# Designing a minibinder against gluconokinase

The target was gluconokinase: MTPKTPRIVVMGVSGCGKSLTGARLAQELGVPFFDADDYHSRANVEKMAAGIPLTDEDRLGWLDDLAELIRREEGGLVLACSALKRVYRKRLQGGSPETRFVYLKGDFETIWARHSSRTDHYFNGHAMLESQFHLLEEPGPGENAVAVDVSGTPEQVIRHCLVGLGYDRPL

The starting binder was: QPFYIKEDELSPEEKAAVEEFIRLFNEYQRTGDAGELQRQFQELLAQFEGDPEFQEKLRKLMMSYMREFS

The two are predicted to dock like this:
């Protein structure tokens, strides 16, 4: 049996644990971990710092840069990226069609309870998460994705990721 | 981490401005019209020309939203 080269995108709404889960998953698989937010071009970073919104072209260019990152990592990788829309996920797969998504799934209440903004009366936190749930297009049955419930310990979530991806690990 | 603003750090006028930003950003997400968002955001900033500290909070909010929805 030939092991699959791990080309994995950990996706989900803000606060679902993409970076923590992604970094731990990468460690378990022996591959590098990348965070999509670190890969905006200098031009995109400068626009955002100046309060200038990104255009569709800017966003698609950024997704194409991430797809190239996925392609060029010969030994595989784990990438944390919100990837909320099906069109974004298809764009990311442009680097490698075997790219798999781990969707960290939780209902609004579960994700909100983990968000620090709920406990500190942050004015804009609820609205941001609400907007992300409205934009979220959950991966469909025809997509190369596994849904993993965010409930439980980080160790349980990692185990569920490994099982859903087909990596048999003893407990 | 998203940029968050505590409710007690905002005057009623500042709360209204943050709510307007959220409305503008949600419309941008629906339409894809970055030019309209930029134009309206500049109008929003102009309402606070005497308050560069709050203008900077609004810019940080835009940056955070752009990152979190990327």
């Amino acid at each position: 049996m030939t092991p699959k080269t791990p080309r994995i995108v950990v996706m989900g709404v803000s606060g679902c644990g993409k970076s923590l889960t992604g970094a731990r998953l990468a460690q378990e698989l022996g591959v590098p971990f990348f965070d999509a937010d670190d890969y905006h071009s200098r031009a995109n970073v400068e626009k955002m710092a100046a309060g200038i919104p990104l255009t569709d072209e800017d966003r698609l260019g950024w997704l194409d840069d991430l797809a190239e990152l996925i392609r060029r990592e010969e030994g595989g990788l784990v990438l944390a990226c919100s990837a909320l829309k099906r069109v974004y996920r298809k764009r990311l797969q442009g680097g490698s069609p075997e790219t798999r998504f781990v969707y960290l799934k939780g209902d609004f209440e579960t994700i909100w309870a983990r968000h620090s903004s709920r406990t500190d009366h942050y004015f804009n936190g609820h609205a941001m998460l609400e907007s992300q749930f409205h934009l979220l297009e959950e991966p469909g049955p025809g997509e190369n994705a596994v849904a993993v419930d965010v409930s439980g310990t980080p160790e349980q979530v990692i185990r569920h990721c490994l099982v859903g991806l087909g990596y048999d690990r003893p407990l | 981490q998203p940029f968050y603003i505590k409710e007690d750090e905002l005057s009623p006028e500042e709360k209204a401005a943050v709510e307007e930003f959220i409305r503008l950003f949600n419309e941008y997400q629906r339409t894809g019209d970055a030019g309209e968002l930029q134009r309206q955001f500049q109008e929003l900033l102009a309402q606070f020309e005497g308050d560069p500290e709050f203008q900077e909070k609004l810019r940080k909010l835009m940056m955070s939203y752009m990152r979190e929805f990327s």

The structures and binding effects described here, however plausible, are predictions rather than measurements.

## The binder's N-terminal loop and helices

Round 1 put histidine in place of Tyr4, phenylalanine in place of Tyr28 and tyrosine in place of Met66 in the binder, and greatly weakened predicted binding. The variant could not be placed reliably on the target, leaving the cause uncertain. Phenylalanine, however, lacks the hydroxyl with which Tyr28 presumably hydrogen-bonded to the target's Arg59 and Leu54 backbone. The swaps were dropped.

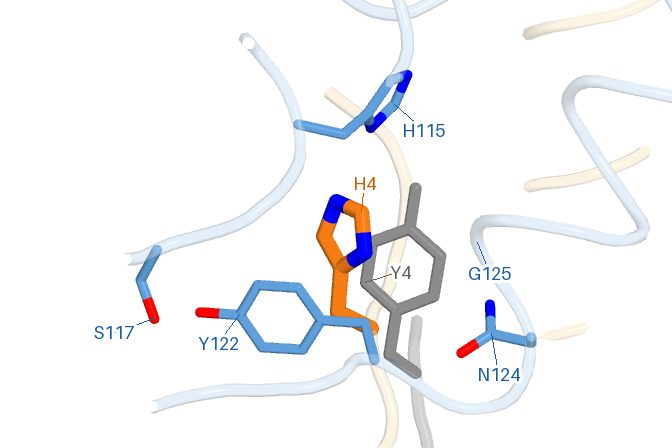
Histidine (orange) in place of Tyr4 (gray), with target residues in blue, including His115, Tyr122 and Asn124. Each close-up shows one of several predicted models, with close polar atoms joined by dashes; the text goes by what most predictions agree on, which may be fewer bonds.

Round 2 tried leucine in place of Lys15, alanine in place of Met63 and glutamine in place of Met66. The modelled hold was tighter, and all three were kept. Gln66 preserved contact with the target's Met48 and Pro53 while adding hydrogen bonds to its Ile52 and Leu54 backbone. Leu15 still met target Phe123, and Ala63 only grazed Met48 and Ala49. An amide pairing with exposed backbone plausibly helped, although no swap was isolated.

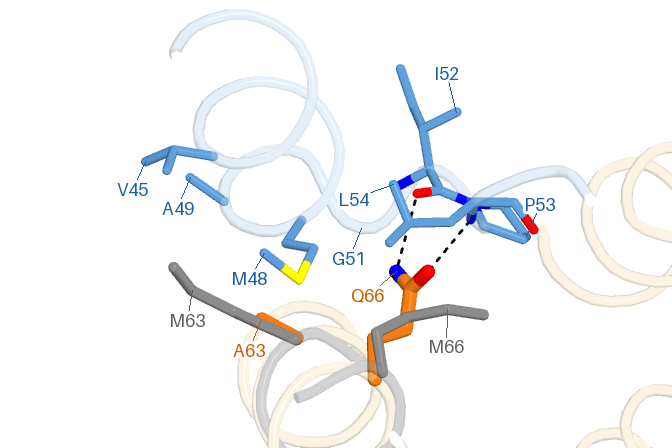
Glutamine in place of Met66 and alanine in place of Met63, beside target Met48, Ala49, Ile52, Pro53 and Leu54.

In round 3, the expected effect on affinity of methionine in place of Glu7, histidine in place of Glu19 and alanine in place of Leu61 was detrimental. Met7 kept the backbone hydrogen bond to target His121, but His19 and Leu15 lost steady contact with target Phe123, and Ala61 scarcely reached target Asn124. Thinner packing here may explain the loss, and the swaps were discarded.

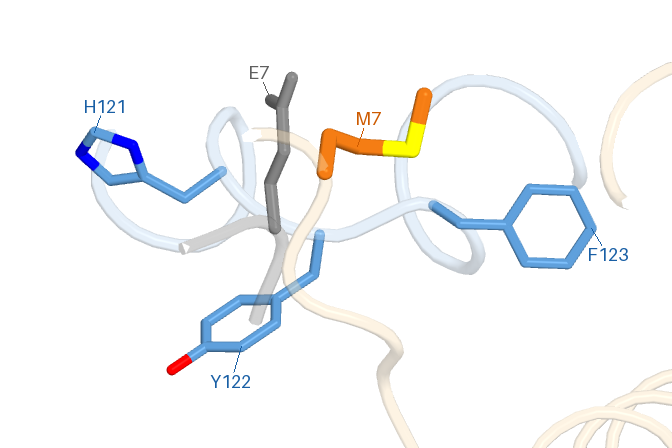
Methionine in place of Glu7, beside target His121, Tyr122 and Phe123.

With tryptophan in place of Tyr4 in round 4, the computed interface became neither stronger nor weaker. The larger ring kept the contacts with the target's His115, Tyr122 and Gly125 and also reached its Asn124 and Met128. Broader coverage brought no evident advantage, so Tyr4 stayed.

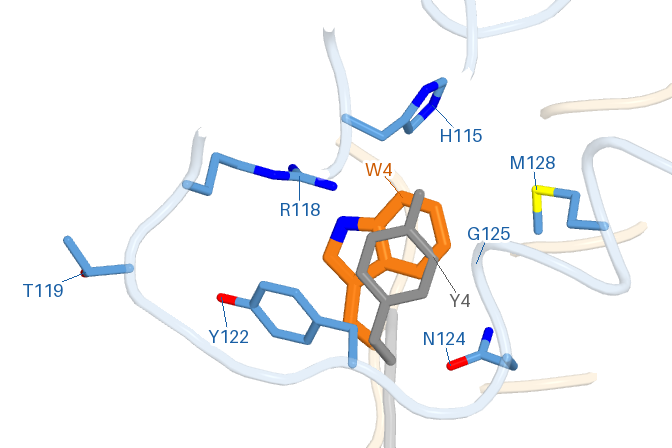
Tryptophan in place of Tyr4, among target His115, Tyr122, Asn124, Gly125 and Met128.

## The third helix and its neighbors

The round 5 variant, with glutamate in place of Met62, methionine in place of Arg67 and aspartate in place of Glu68, was predicted to bind more weakly than the best design so far. Met67 still touched target Met48, but Glu62 lost target Pro53 and Asp68 lost the hydrogen bond to target Ser14. Charge beside a nonpolar ring, or the shorter acid's reach, could have been responsible. None was kept.

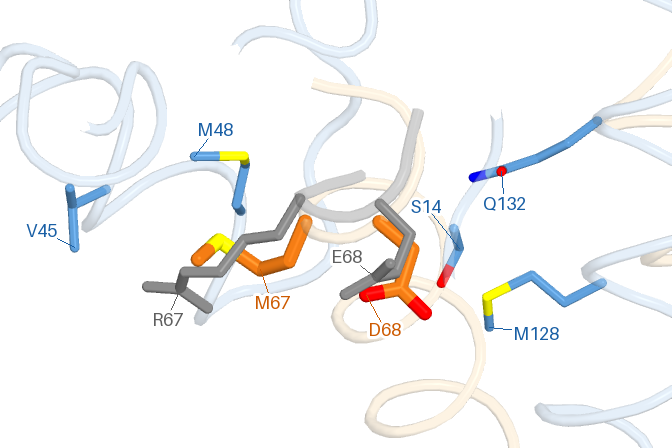
Aspartate in place of Glu68 and methionine in place of Arg67, near target Ser14, Met48, Met128 and Gln132.

Round 6 combined tryptophan in place of Glu7, phenylalanine in place of Glu19 and aspartate in place of Glu68. Its predicted grip was far looser, and it was discarded. No dependable binding arrangement emerged. Glu7 and Glu19 had both touched target Phe123, so two bulky rings may have crowded it, but there were no contacts to confirm this.

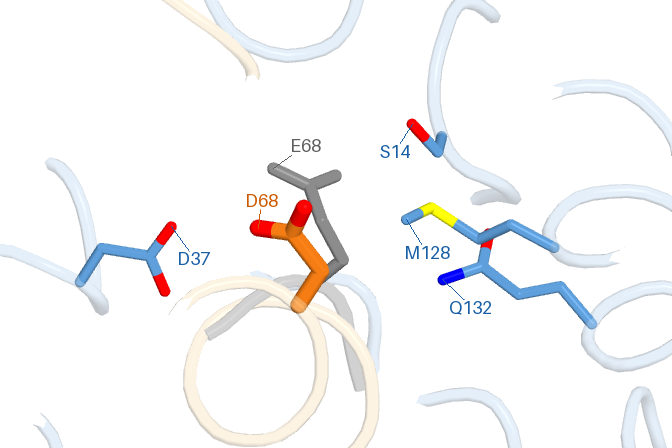
Aspartate in place of Glu68, with the variant overlaid on the earlier design's pose, near target Ser14, Asp37, Met128 and Gln132.

In round 7, isoleucine in place of Tyr4, phenylalanine in place of Met62 and glutamine in place of Ser70 greatly weakened modelled binding. Ile4 kept target Tyr122 but lost His115 and Gly125, suggesting that this surface suited a broad ring. Phe62 gained target Ile52 and Gln70 a backbone hydrogen bond with target Ala83, yet these additions did not rescue the set, which was dropped.

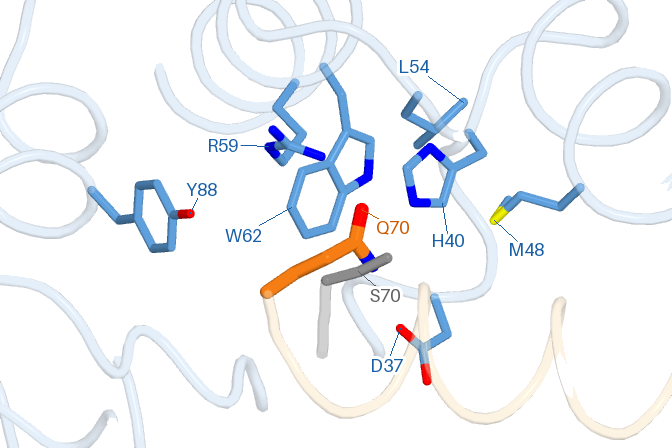
Glutamine in place of Ser70, near target His40, Arg59, Trp62 and Tyr88.

Round 8 introduced lysine in place of Leu15 and tryptophan in place of Tyr65. The predicted hold was tighter, and both were carried forward. Trp65 gave up a hydrogen bond to the target's Asn124 backbone but spread from its Met128 onto Ala127 and Ser131. The restored Lys15 touched target Phe123, as binder Leu10 now did again. The broad indole probably suited the target helix, though either swap could have contributed.

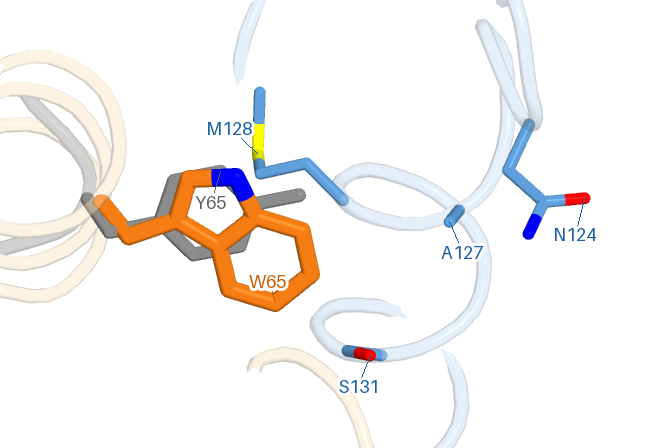
Tryptophan in place of Tyr65, beside target Asn124, Ala127, Met128 and Ser131.

In round 9, methionine in place of Ala34, phenylalanine in place of Met62 and tyrosine in place of Trp65 had a strongly detrimental effect on computed affinity. Met34 and Phe62 both touched target Pro53, while binder Tyr28 and Leu37 lost it, and Tyr28 also lost its hydrogen bond to target Leu54. Added bulk may have displaced these neighbors. Tyr65 also covered less of the target helix. The set was rejected.

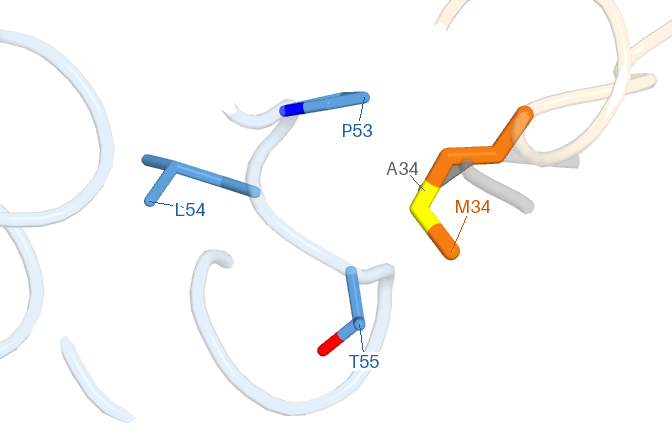
Methionine in place of Ala34, beside target Pro53, Leu54 and Thr55.

With glutamine in place of Glu19, tyrosine in place of Trp65 and glutamine in place of Arg67 in round 10, the predicted interface became weaker. Gln19 still met target Phe123, Gln67 moved from target Met48 to Asp37, and Tyr65 lost target Ala127 and Ser131. This fitted a preference for tryptophan without proving it, and the swaps were dropped.

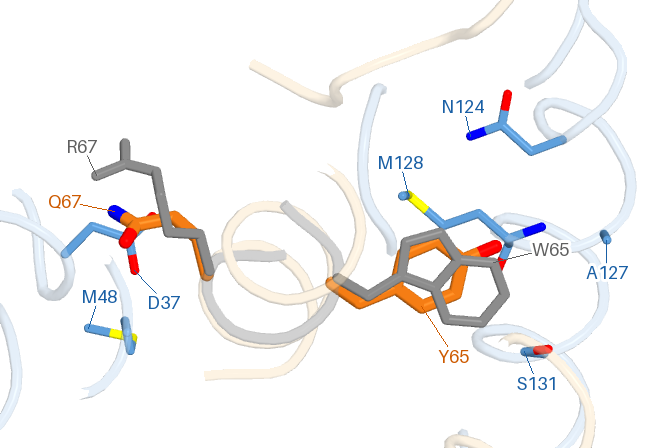
Tyrosine in place of Trp65 and glutamine in place of Arg67, near target Asp37, Met48, Ala127, Met128 and Ser131.

The round 11 variant, with asparagine in place of Glu68, was expected to bind on par with the best design so far. Asn68 preserved the hydrogen bonds to target Ser14 and Gln132 and the contact with Met128, suggesting that negative charge was unnecessary here. Glu68 stayed.

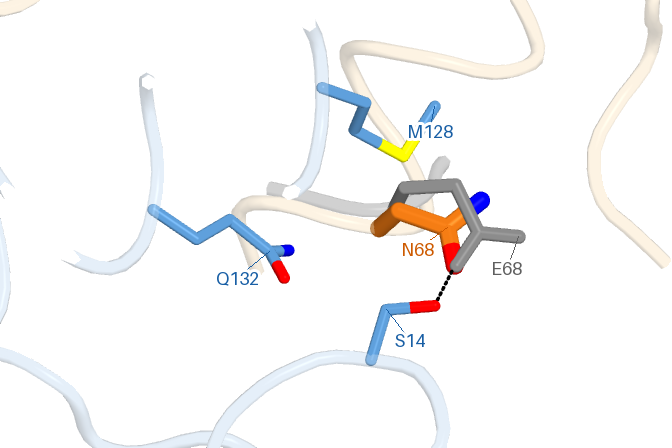
Asparagine in place of Glu68, beside target Ser14, Met128 and Gln132.

## The second helix and the chain ends

Round 12 put asparagine in place of Gln38, and the modelled grip was looser than before. Asn38 still touched target Pro53, but binder Tyr28 and Ala34 no longer did, and Ser70 lost its hydrogen bond to target His40. Removing one methylene apparently changed how the surrounding residues were seated, so Gln38 was retained.

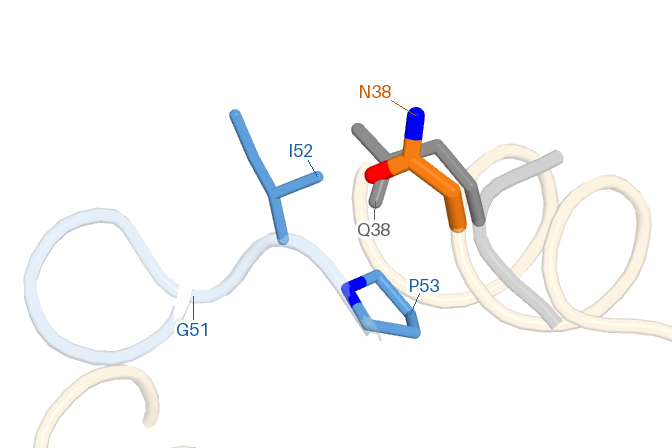
Asparagine in place of Gln38, beside target Gly51, Ile52 and Pro53.

In round 13, arginine in place of Lys6, methionine in place of Gln29 and alanine in place of Leu37 left predicted binding about as it was. They kept their respective target partners, Tyr122, Leu135 and Pro53. Gains such as a hydrogen bond from the Met29 backbone to target Lys85 may have offset the loss of Ser70's bond to target His40. The set was not adopted.

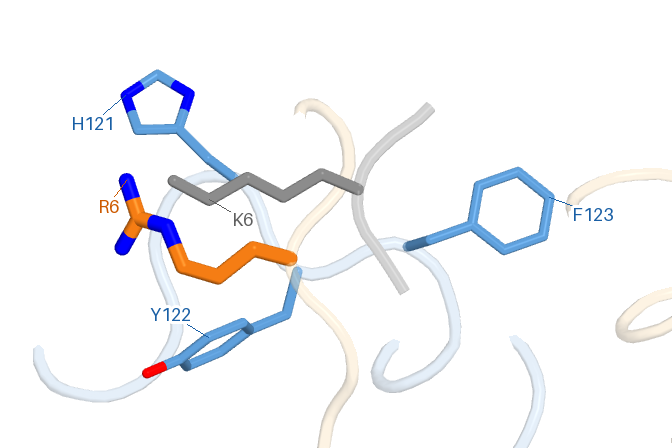
Arginine in place of Lys6, beside target His121, Tyr122 and Phe123.

Round 14 tried valine in place of Ser70. The computed hold was looser, and serine stayed. Valine reached beyond target Trp62 to Arg59, Leu63 and Tyr88 and made a backbone hydrogen bond with target Ala83. However, the bond to target His40 disappeared, as did binder Gln29's contact with target Leu135. The extra nonpolar contact apparently did not repay these losses.

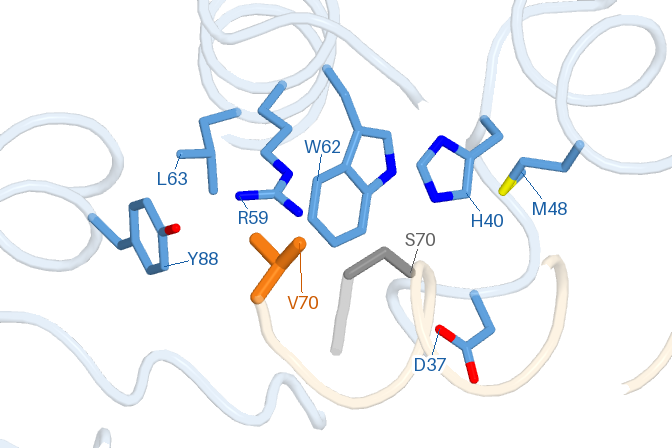
Valine in place of Ser70, among target His40, Arg59, Trp62, Leu63 and Tyr88.

In round 15, the expected effect on affinity of tyrosine in place of Pro2, tyrosine in place of Ala34 and histidine in place of Met62 was detrimental. Tyr2 gained target Gly125, and His62 hydrogen-bonded to the target's Gly51 backbone. Yet Tyr34 lost target Pro53, and Gln66 lost its bond to target Ile52. The new rings may have disturbed the fit along this loop, and none was kept.

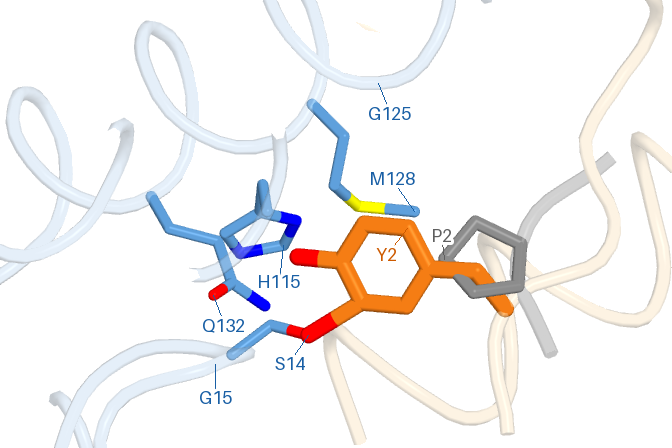
Tyrosine in place of Pro2, near target His115, Gly125, Met128 and Gln132.

## Around the target's Phe123 and Met48

With leucine in place of Glu19 in round 16, the predicted interface became stronger, and the swap was kept. Both side chains rested against target Phe123, so the contacts alone did not explain the gain. Leucine presumably offered the ring a nonpolar partner without the cost of partly burying a charge.

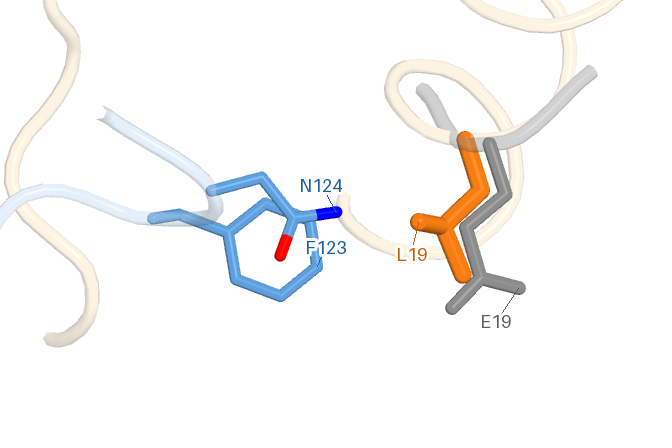
Leucine in place of Glu19, beside target Phe123 and Asn124.

The round 17 variant, with arginine in place of Lys6, alanine in place of Leu37 and tyrosine in place of Arg67, was predicted to bind more strongly than the best design so far. Arg6 and Ala37 kept their partners, while Tyr67 extended from target Met48 to Asp37 and His40. Because the first two had appeared in the neutral round 13, tyrosine was the likeliest contributor, though it was never tested alone. All three were kept.

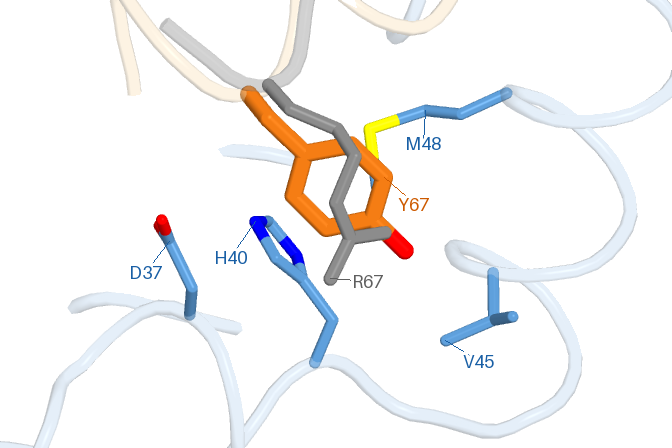
Tyrosine in place of Arg67, among target Asp37, His40, Val45 and Met48.

## The whole interface

Round 17 gave the best design overall, predicted to bind far better than the start. It carried Arg6, Leu19, Ala37, Ala63, Trp65, Gln66 and Tyr67.

Its sequence was: QPFYIREDELSPEEKAAVLEFIRLFNEYQRTGDAGEAQRQFQELLAQFEGDPEFQEKLRKLMASWQYEFS

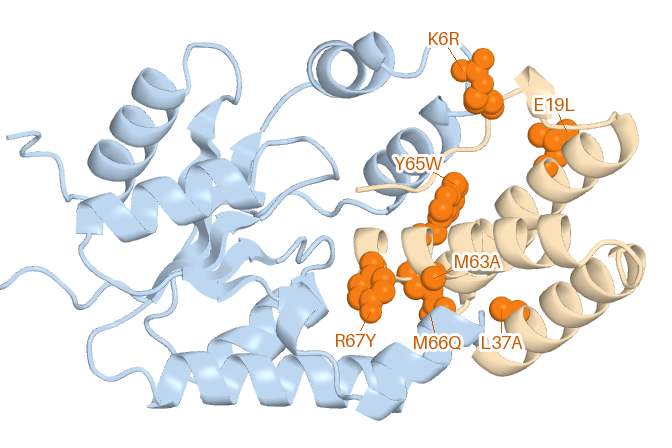
The final complex, with the target pale blue, the binder pale orange and side chains that differ from the start as orange spheres.

The predictions favored a binder whose Ile5 and Glu7 paired with the target's backbone at Phe123 and His121, with a large aromatic at position 4 and leucine at 19 against the Phe123 ring. Along the target's Pro53 loop, they favored hydrogen-bonding partners at Tyr28 and Gln66, a small residue at 34 and glutamine's reach at 38. The binder's aromatic Trp65 and Phe69 covered the target helix around Met128, and Tyr67 lay against target Met48. Polar side chains suited binder positions 68 and 70, facing target Ser14 and His40.

The predictions argued against asparagine at 38 and valine at 70, each tested alone. Bulk at 34, replacements for Met62 and aspartate at 68 also looked best avoided, although these were tried only alongside other swaps.